Designing a nanobody against the FAD assembly factor SdhE

The surface that the binder covers on SdhE, an FAD assembly factor from a gammaproteobacterium, lies near the start of the chain. It is mostly helical and mixes hydrophobic, polar and charged side chains.

Target sequence: MSASPNILWRCRRGIREMDLLLQQFVSRHYKDLTDEQKKSFSSLLDEADLDIMDWIMGRKPAPTEEYRNLINLICDINNPNYR

Starting nanobody: QVQLVESGGGLVQAGGSLRLSCAASGRTSSSNLMGWFRQAPGKEREFVAVVDDSGDSTDYAHSVKGRFTISRDNAKNTVYLQMNSLKPEDTAVYYCAVALYNRYEPAEEYWGQGTQVTVSS

Predicted structure:
């Protein structure tokens, strides 16, 4: 199932790199998430922008295994071969 | 650029109905969301309803579910909000919003100027 309109709207945070990652992740992979992963993703979108950015940039690990797994999936989408 | 023009606001007695319209003009994309938000005096703007580009997938704030219905007419690039069983707490400025999605850039977000809805007891 594709993401609900509410999920898509919540993916727009006003930070270019995060918006692109979340938008592309939802477009390509959201339908393949389990129901538990979809619930965890919705919870992730409730977290503060700076925390999410720190997790995506690898400045600190996300606090739960579920979040860490989601962050890894989100980052894989965009060819993470940055140096 | 997208311009959004809301209409249909006004004064109505509690229990009554209003239908808001919002016409979008300018650059659009086939992948977009259209929605309604509202802001009462002294409060933060809150989500009311949203609909996807097909018109088939919708979502609503809990406070309006069952009373409000969002719909869209893609031939006219217009979104509607049918508001039934209105309550004084629905009094607010209602804003139309559009998010345009594209593959390589962040979604672009556009807002209308708002239309006043006042519900009297």
């Amino acid at each position: 199932m594709s993401a609900s309109p509410n999920i898509l709207w919540r993916c727009r945070r006003g930070i270019r790199e995060m918006d692109l990652l979340l938008q592309q992740f939802v477009s390509r992979h959201y339908k393949d998430l389990t129901d538990e992963q979809k619930k965890s993703f919705s919870s992730l979108l409730d977290e503060a922008d700076l925390d999410i950015m720190d997790w995506i940039m690898g400045r600190k690990p996300a606090p739960t295994e579920e979040y860490r797994n989601l962050i890894n999936l989100i980052c894989d989408i965009n060819n993470p071969n940055y140096r | 650029q997208v311009q959004l023009v809301e209409s249909g606001g006004g004064l109505v007695q509690a229990g009554g109905s209003l239908r808001l319209s919002c016409a979008a003009s300018g650059r659009t994309s086939s992948s977009n969301l259209m929605g309604w938000f509202r802001q009462a005096p002294g409060k933060e703007r809150e989500f009311v309803a949203v609909v996807d580009d097909s018109g088939d997938s919708t979502d609503y704030a809990h406070s309006v579910k069952g009373r409000f219905t969002i719909s869209r007419d893609n031939a006219k690039n217009t979104v509607y909000l049918q508001m039934n069983s209105l309550k004084p707490e629905d009094t607010a400025v209602y804003y139309c919003a559009v998010a345009l999605y594209n593959r390589y850039e962040p979604a672009e977000e556009y807002w209308g100027q708002g239309t006043q809805v006042t519900v009297s007891s």

Residues are numbered sequentially along each chain, without an antibody numbering scheme. The target's patch comprises Pro5, Asn6, Leu8, Trp9, Arg16, Asp19, Leu20, Gln23 and Gln24 in helices, and Ser4 and Arg12 in loops. All structures and binding effects here are model predictions, not experimental findings.

Every substitution is in the binder, and each trial is compared with the working design, the best so far. At first that is the starting nanobody, which the model cannot place reliably on SdhE.

What does A107N do in the binder's CDR3 loop? Prediction: the modelled interface is essentially unchanged. Neither alanine nor the polar asparagine gives a dependable pose, and the substitution is dropped.

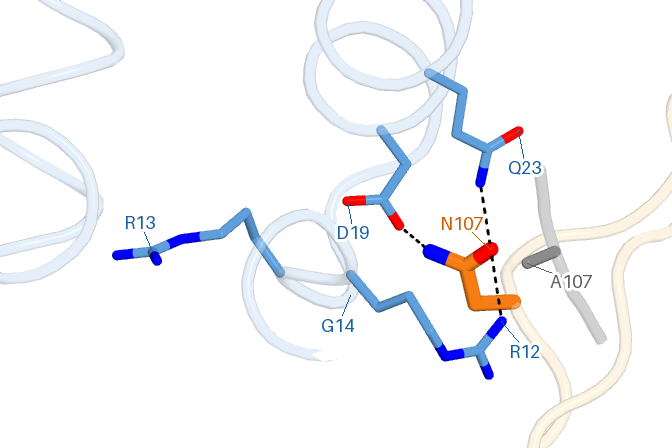
A107N near target Arg12, Asp19 and Gln23, with the old side chain gray, the new one orange and target residues blue. Each close-up shows one of several predicted models, with close polar atoms joined by dashes; the description keeps to bonds found in a majority of the models.

What follows from D59N, in CDR2? Prediction: the variant is less likely to bind, by the model. A negative charge is removed, but with both poses uncertain, contacts cannot explain the decline. Asp59 stays.

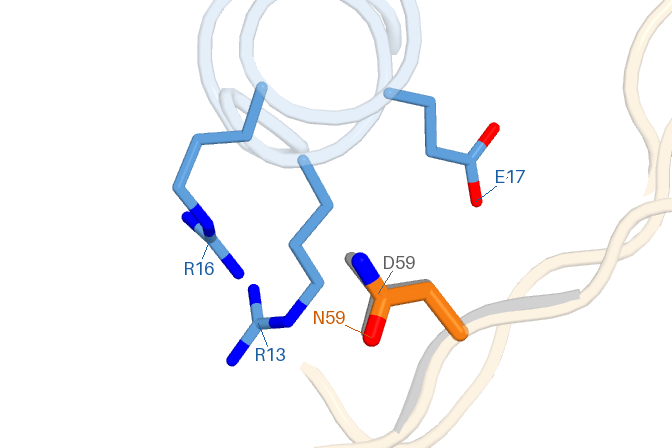
D59N near target Arg13, Arg16 and Glu17, with the old binder overlaid on the new pose.

How does L33R/D59N/Y104T fare, spanning all three CDRs? Prediction: the modelled interface deteriorates. The set adds a positive charge, removes a negative one and loses an aromatic ring. Placement remains uncertain, the effects cannot be separated, and none is kept.

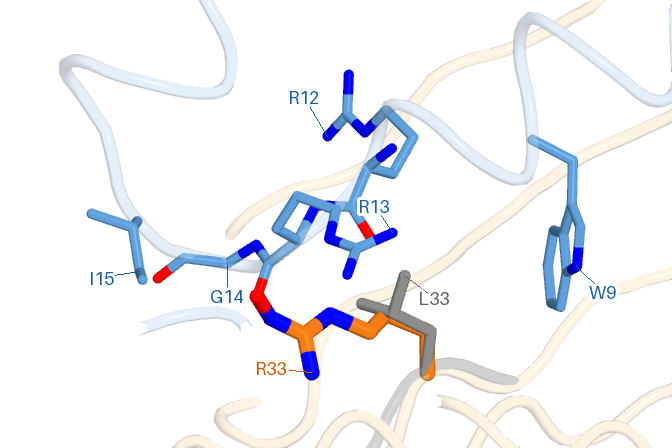
L33R near target Trp9, Arg12 and Ile15, with the old binder overlaid on the new pose.

What about A99L, in CDR3? Prediction: it is expected to enhance affinity greatly. A well-defined pose appears, with Leu99 against the target's Trp9 and Arg12. Leucine probably reaches the indole ring and arginine's hydrocarbon stem in a way that alanine's methyl cannot. This becomes the working design.

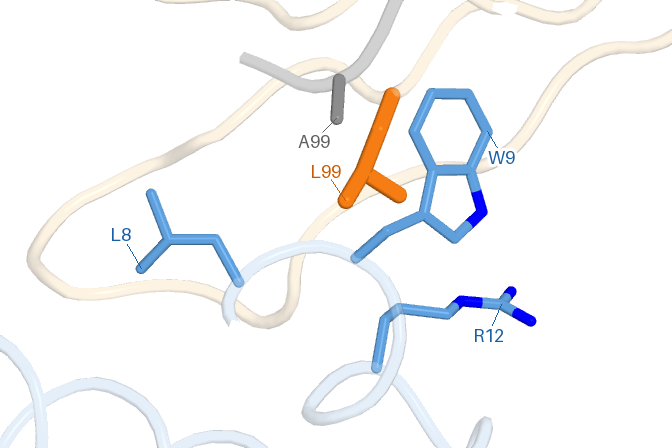
A99L beside target Leu8, Trp9 and Arg12.

What happens with L99F/Y104W/E109R, all in CDR3? Prediction: this is expected to be a far weaker binder, and the pose becomes unreliable. Besides replacing Leu99, it enlarges Tyr104, which only grazed the target's Arg16 and Leu20, and removes Glu109, which hydrogen-bonded to Trp9 and formed a salt bridge with Arg12. Crowding or charge repulsion could each contribute. The set is discarded.

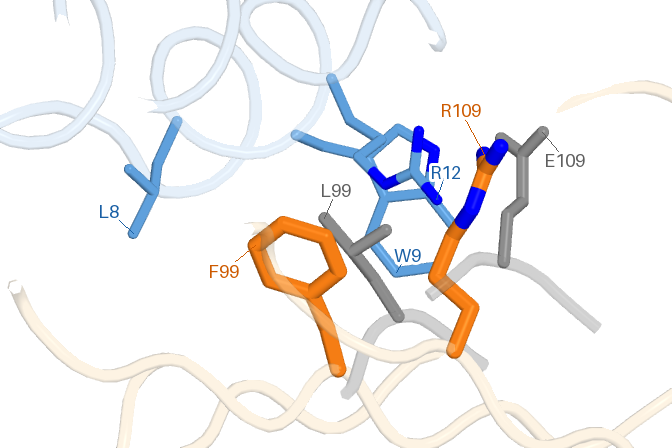
L99F/E109R beside target Leu8, Trp9 and Arg12.

What does A107N do with Leu99 present? Prediction: expected affinity is about the same. Both residues hydrogen-bond through the backbone to the target's Arg12 and Gln23. Asparagine adds a side-chain bond to Gln23, while binder Tyr101 loses touch with that residue, perhaps offsetting the gain. Ala107 stays.

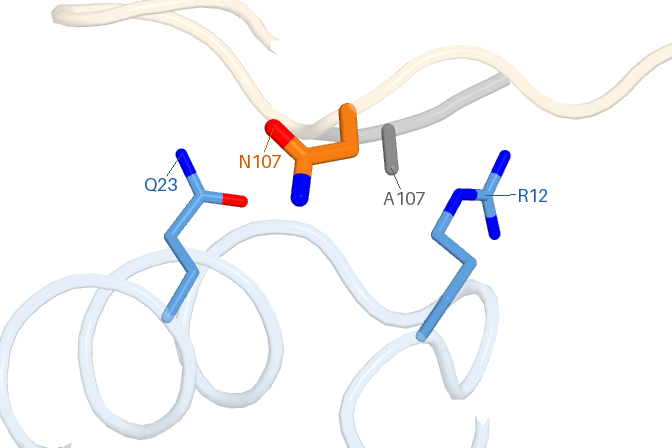
A107N beside target Arg12 and Gln23.

Does S31N, in CDR1, make a difference? Prediction: the variant is about as likely to bind, by the model. Neither small polar residue keeps steady contact with SdhE, which probably explains the indifference. Ser31 remains.

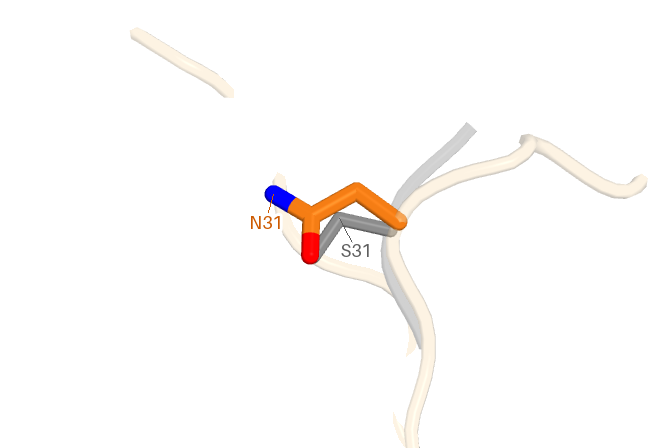
S31N, with no target residue close enough to draw.

What comes of reversing a CDR3 charge with E105R? Prediction: the modelled interface deteriorates. Glu105 formed a salt bridge with the target's Arg16, whereas Arg105 offers only a backbone hydrogen bond to Gln23. Binder Tyr101 also leaves target Gln23, and binder Pro106 leaves target Asp19. An acid seems the better partner for Arg16, and Glu105 is retained.

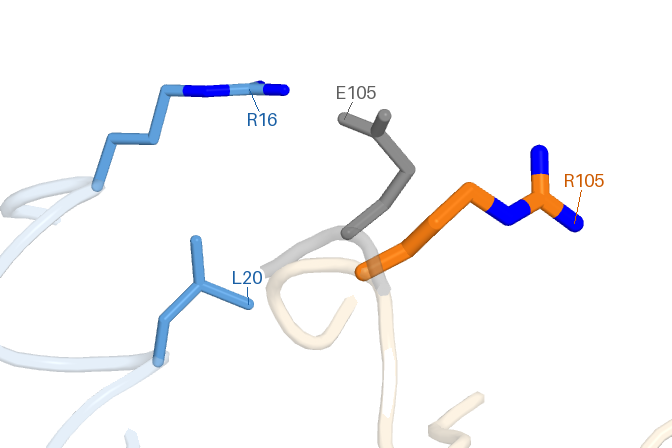
E105R beside target Arg16 and Leu20.

How does A97Y fare at the base of CDR3? Prediction: it is predicted to weaken binding sharply. Ala97 sat against the target's Trp9, and with tyrosine the model can no longer settle on a pose. There is probably no room for another ring there, so alanine stays.

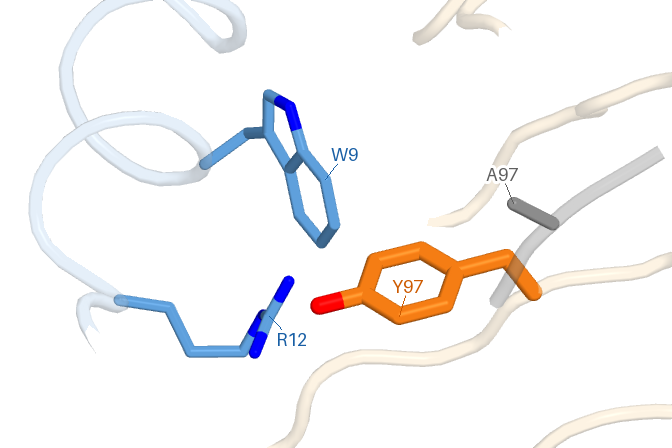
A97Y beside target Trp9 and Arg12.

What about D59W/Y101F/P106R, across CDR2 and CDR3? Prediction: the variant is much less likely to bind, by the model. Asp59 hydrogen-bonded to the target's Ser4 and touched Asn6, Tyr101 lay against Gln23, and Pro106 rested on Arg16, Asp19 and Leu20. No dependable pose survives their joint replacement, so the cause cannot be isolated. The set is dropped.

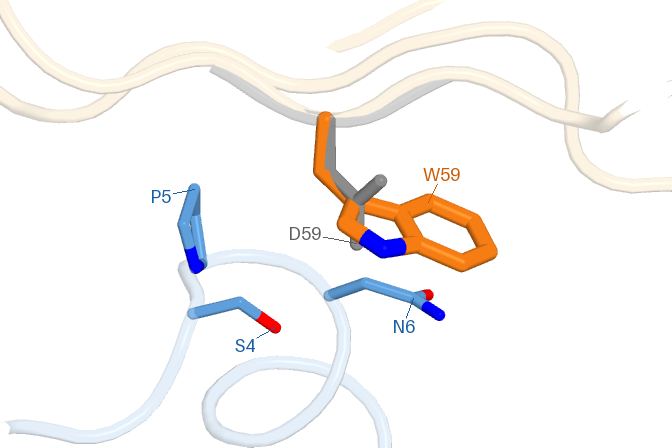
D59W near target Ser4, Pro5 and Asn6, overlaid on the earlier pose.

And L33F/V98I/P106R, in CDR1 and CDR3? Prediction: the modelled interface deteriorates severely, leaving placement uncertain. Leu33 nestled among the target's Pro5, Leu8 and Trp9, while Val98 only brushed Trp9. Larger residues may crowd this area, or replacing the rigid Pro106 may reshape the loop and bring a positive charge near target Arg16. None is adopted.

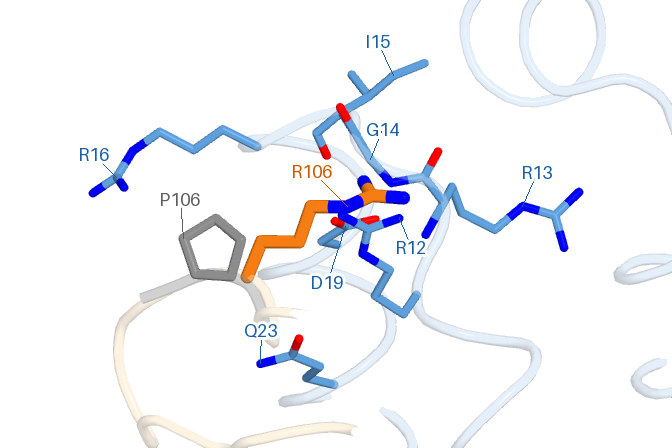
P106R near target Arg12, Arg16 and Asp19, overlaid on the earlier pose.

What does L99P do in CDR3? Prediction: it is expected to reduce affinity greatly. Leucine's contacts with the target's Trp9 and Arg12 give way to an unresolved pose. Like alanine, proline probably lacks the reach, and it also constrains the backbone. Leu99 stays.

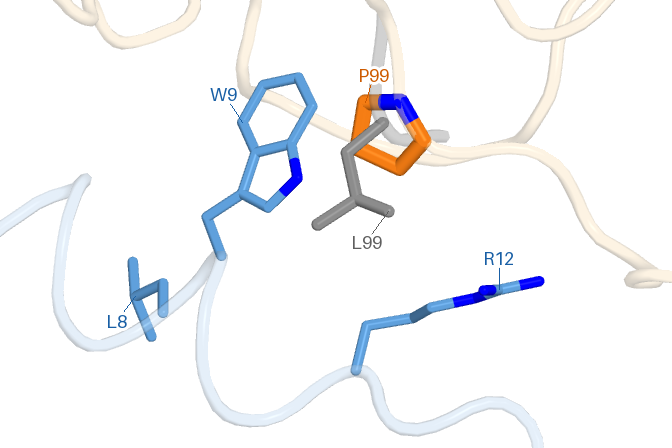
L99P near target Leu8, Trp9 and Arg12, overlaid on the earlier pose.

How does L33M/L99W/E105D fare, in CDR1 and CDR3? Prediction: a far weaker binder is expected, again without a trustworthy pose. Both leucines touching the target's Trp9 are replaced, and the acid paired with Arg16 is shortened. Fit may matter as much as chemical class, though no single substitution can be blamed. The working design stands.

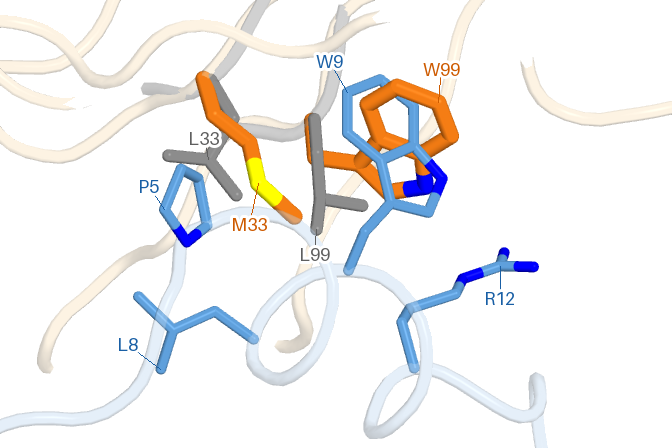
L33M/L99W near target Pro5, Leu8, Trp9 and Arg12, overlaid on the earlier pose.

What follows from S57N, in CDR2? Prediction: the modelled interface holds roughly level. Asparagine touches the target's Pro5 as serine did, although binder Tyr101 loses its contact with target Gln23. The amide brings no evident benefit, and Ser57 remains.

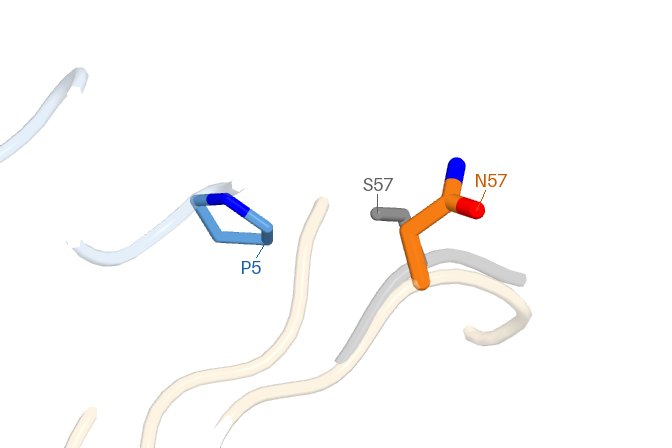
S57N beside target Pro5.

What happens with S57A/E105S/A107G, in CDR2 and CDR3? Prediction: the set is predicted to weaken binding. Ala57 still meets the target's Pro5, but Ser105 gives up the Arg16 salt bridge and merely skims Leu20 and Gln23. Gly107 keeps the backbone bond to Arg12 and loses that to Gln23. Either loss could matter, and the set is discarded.

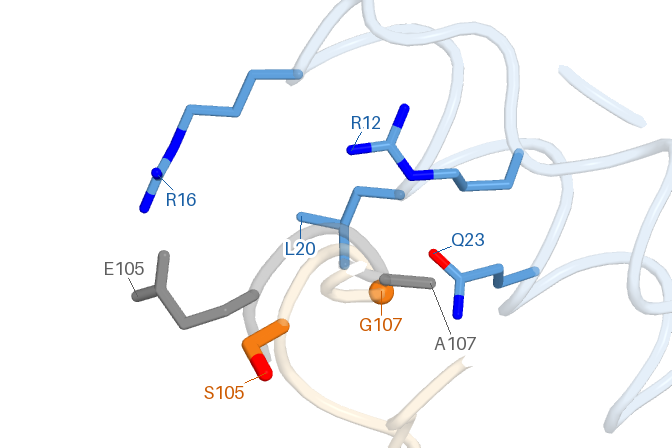
A107G/E105S beside target Arg12, Arg16, Leu20 and Gln23.

What does Y101F do alone in CDR3? Prediction: the modelled interface improves. Tyrosine lay against the target's polar Gln23, while phenylalanine rests on Leu8. Without its hydroxyl, the ring plausibly suits this hydrophobic neighbor better, which also suggests that D59W or P106R drove the earlier joint loss. Phe101 joins the working design.

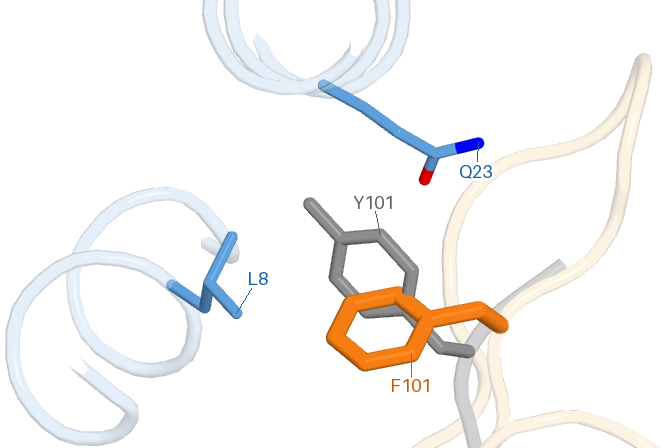
Y101F with target Leu8 and Gln23.

What about L100I/F101L/A107N, all in CDR3? Prediction: this is expected to be a stronger binder. Position 100 has no steady target contact before or after, Leu101 keeps the contact with Leu8, and Asn107 keeps the backbone bonds to Arg12 and Gln23. These unchanged contacts do not explain the gain, and no substitution can take sole credit. All three are carried forward.

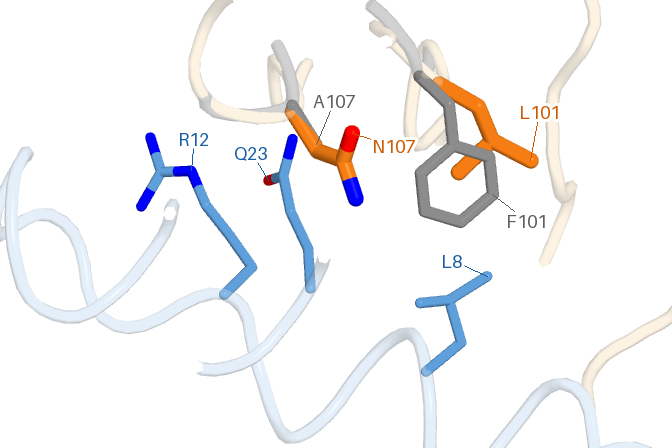
A107N/F101L beside target Leu8, Arg12 and Gln23.

The best design overall therefore carries A99L/L100I/Y101L/A107N. It has a confidently modelled interface and is predicted to bind far better than the start.

Final nanobody: QVQLVESGGGLVQAGGSLRLSCAASGRTSSSNLMGWFRQAPGKEREFVAVVDDSGDSTDYAHSVKGRFTISRDNAKNTVYLQMNSLKPEDTAVYYCAVLILNRYEPNEEYWGQGTQVTVSS

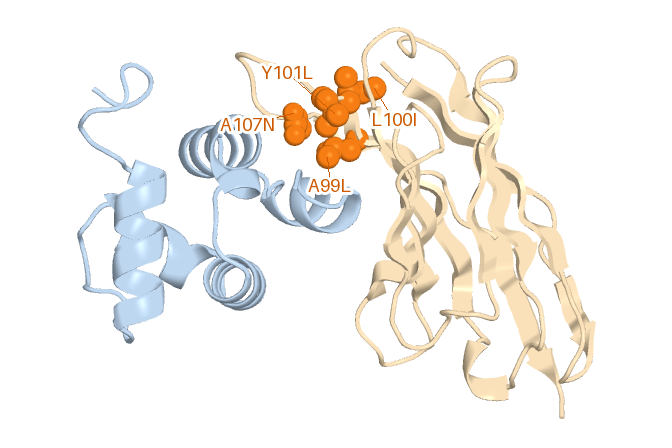
The final complex, with the target pale blue, the binder pale orange and side chains that differ from the start as orange spheres.

So what does SdhE want from a binder? The predictions favor a close hydrophobic fit around its Trp9, supplied by binder Leu33, Ala97, Leu99, Val50 and the framework's Phe37. Leucine at 99 has the clearest support, and position 97 appears to need a small side chain. Facing target Leu8, position 101 favors a nonpolar residue, phenylalanine or leucine. Nearby, binder Ser57 meets target Pro5, framework Phe47 meets Asn6, and Asp59 hydrogen-bonds to Ser4.

Along the target's arginines, the predictions favor keeping Glu105 for its salt bridge to Arg16, and Glu109, which finally lies against Arg12 and hydrogen-bonds to Trp9. Binder Pro106 covers Arg16 and Leu20. The backbone at 102, 105 and 107 bonds to target Gln23, with 107 also reaching Arg12. Positions 31, 57 and 107 tolerate asparagine.

The predictions argue against alanine or proline at 99, tyrosine at 97 and arginine at 105. Aromatic rings at 33, 59 or 99 and arginine at 106 or 109 also look unfavorable, though they were tried only in combinations.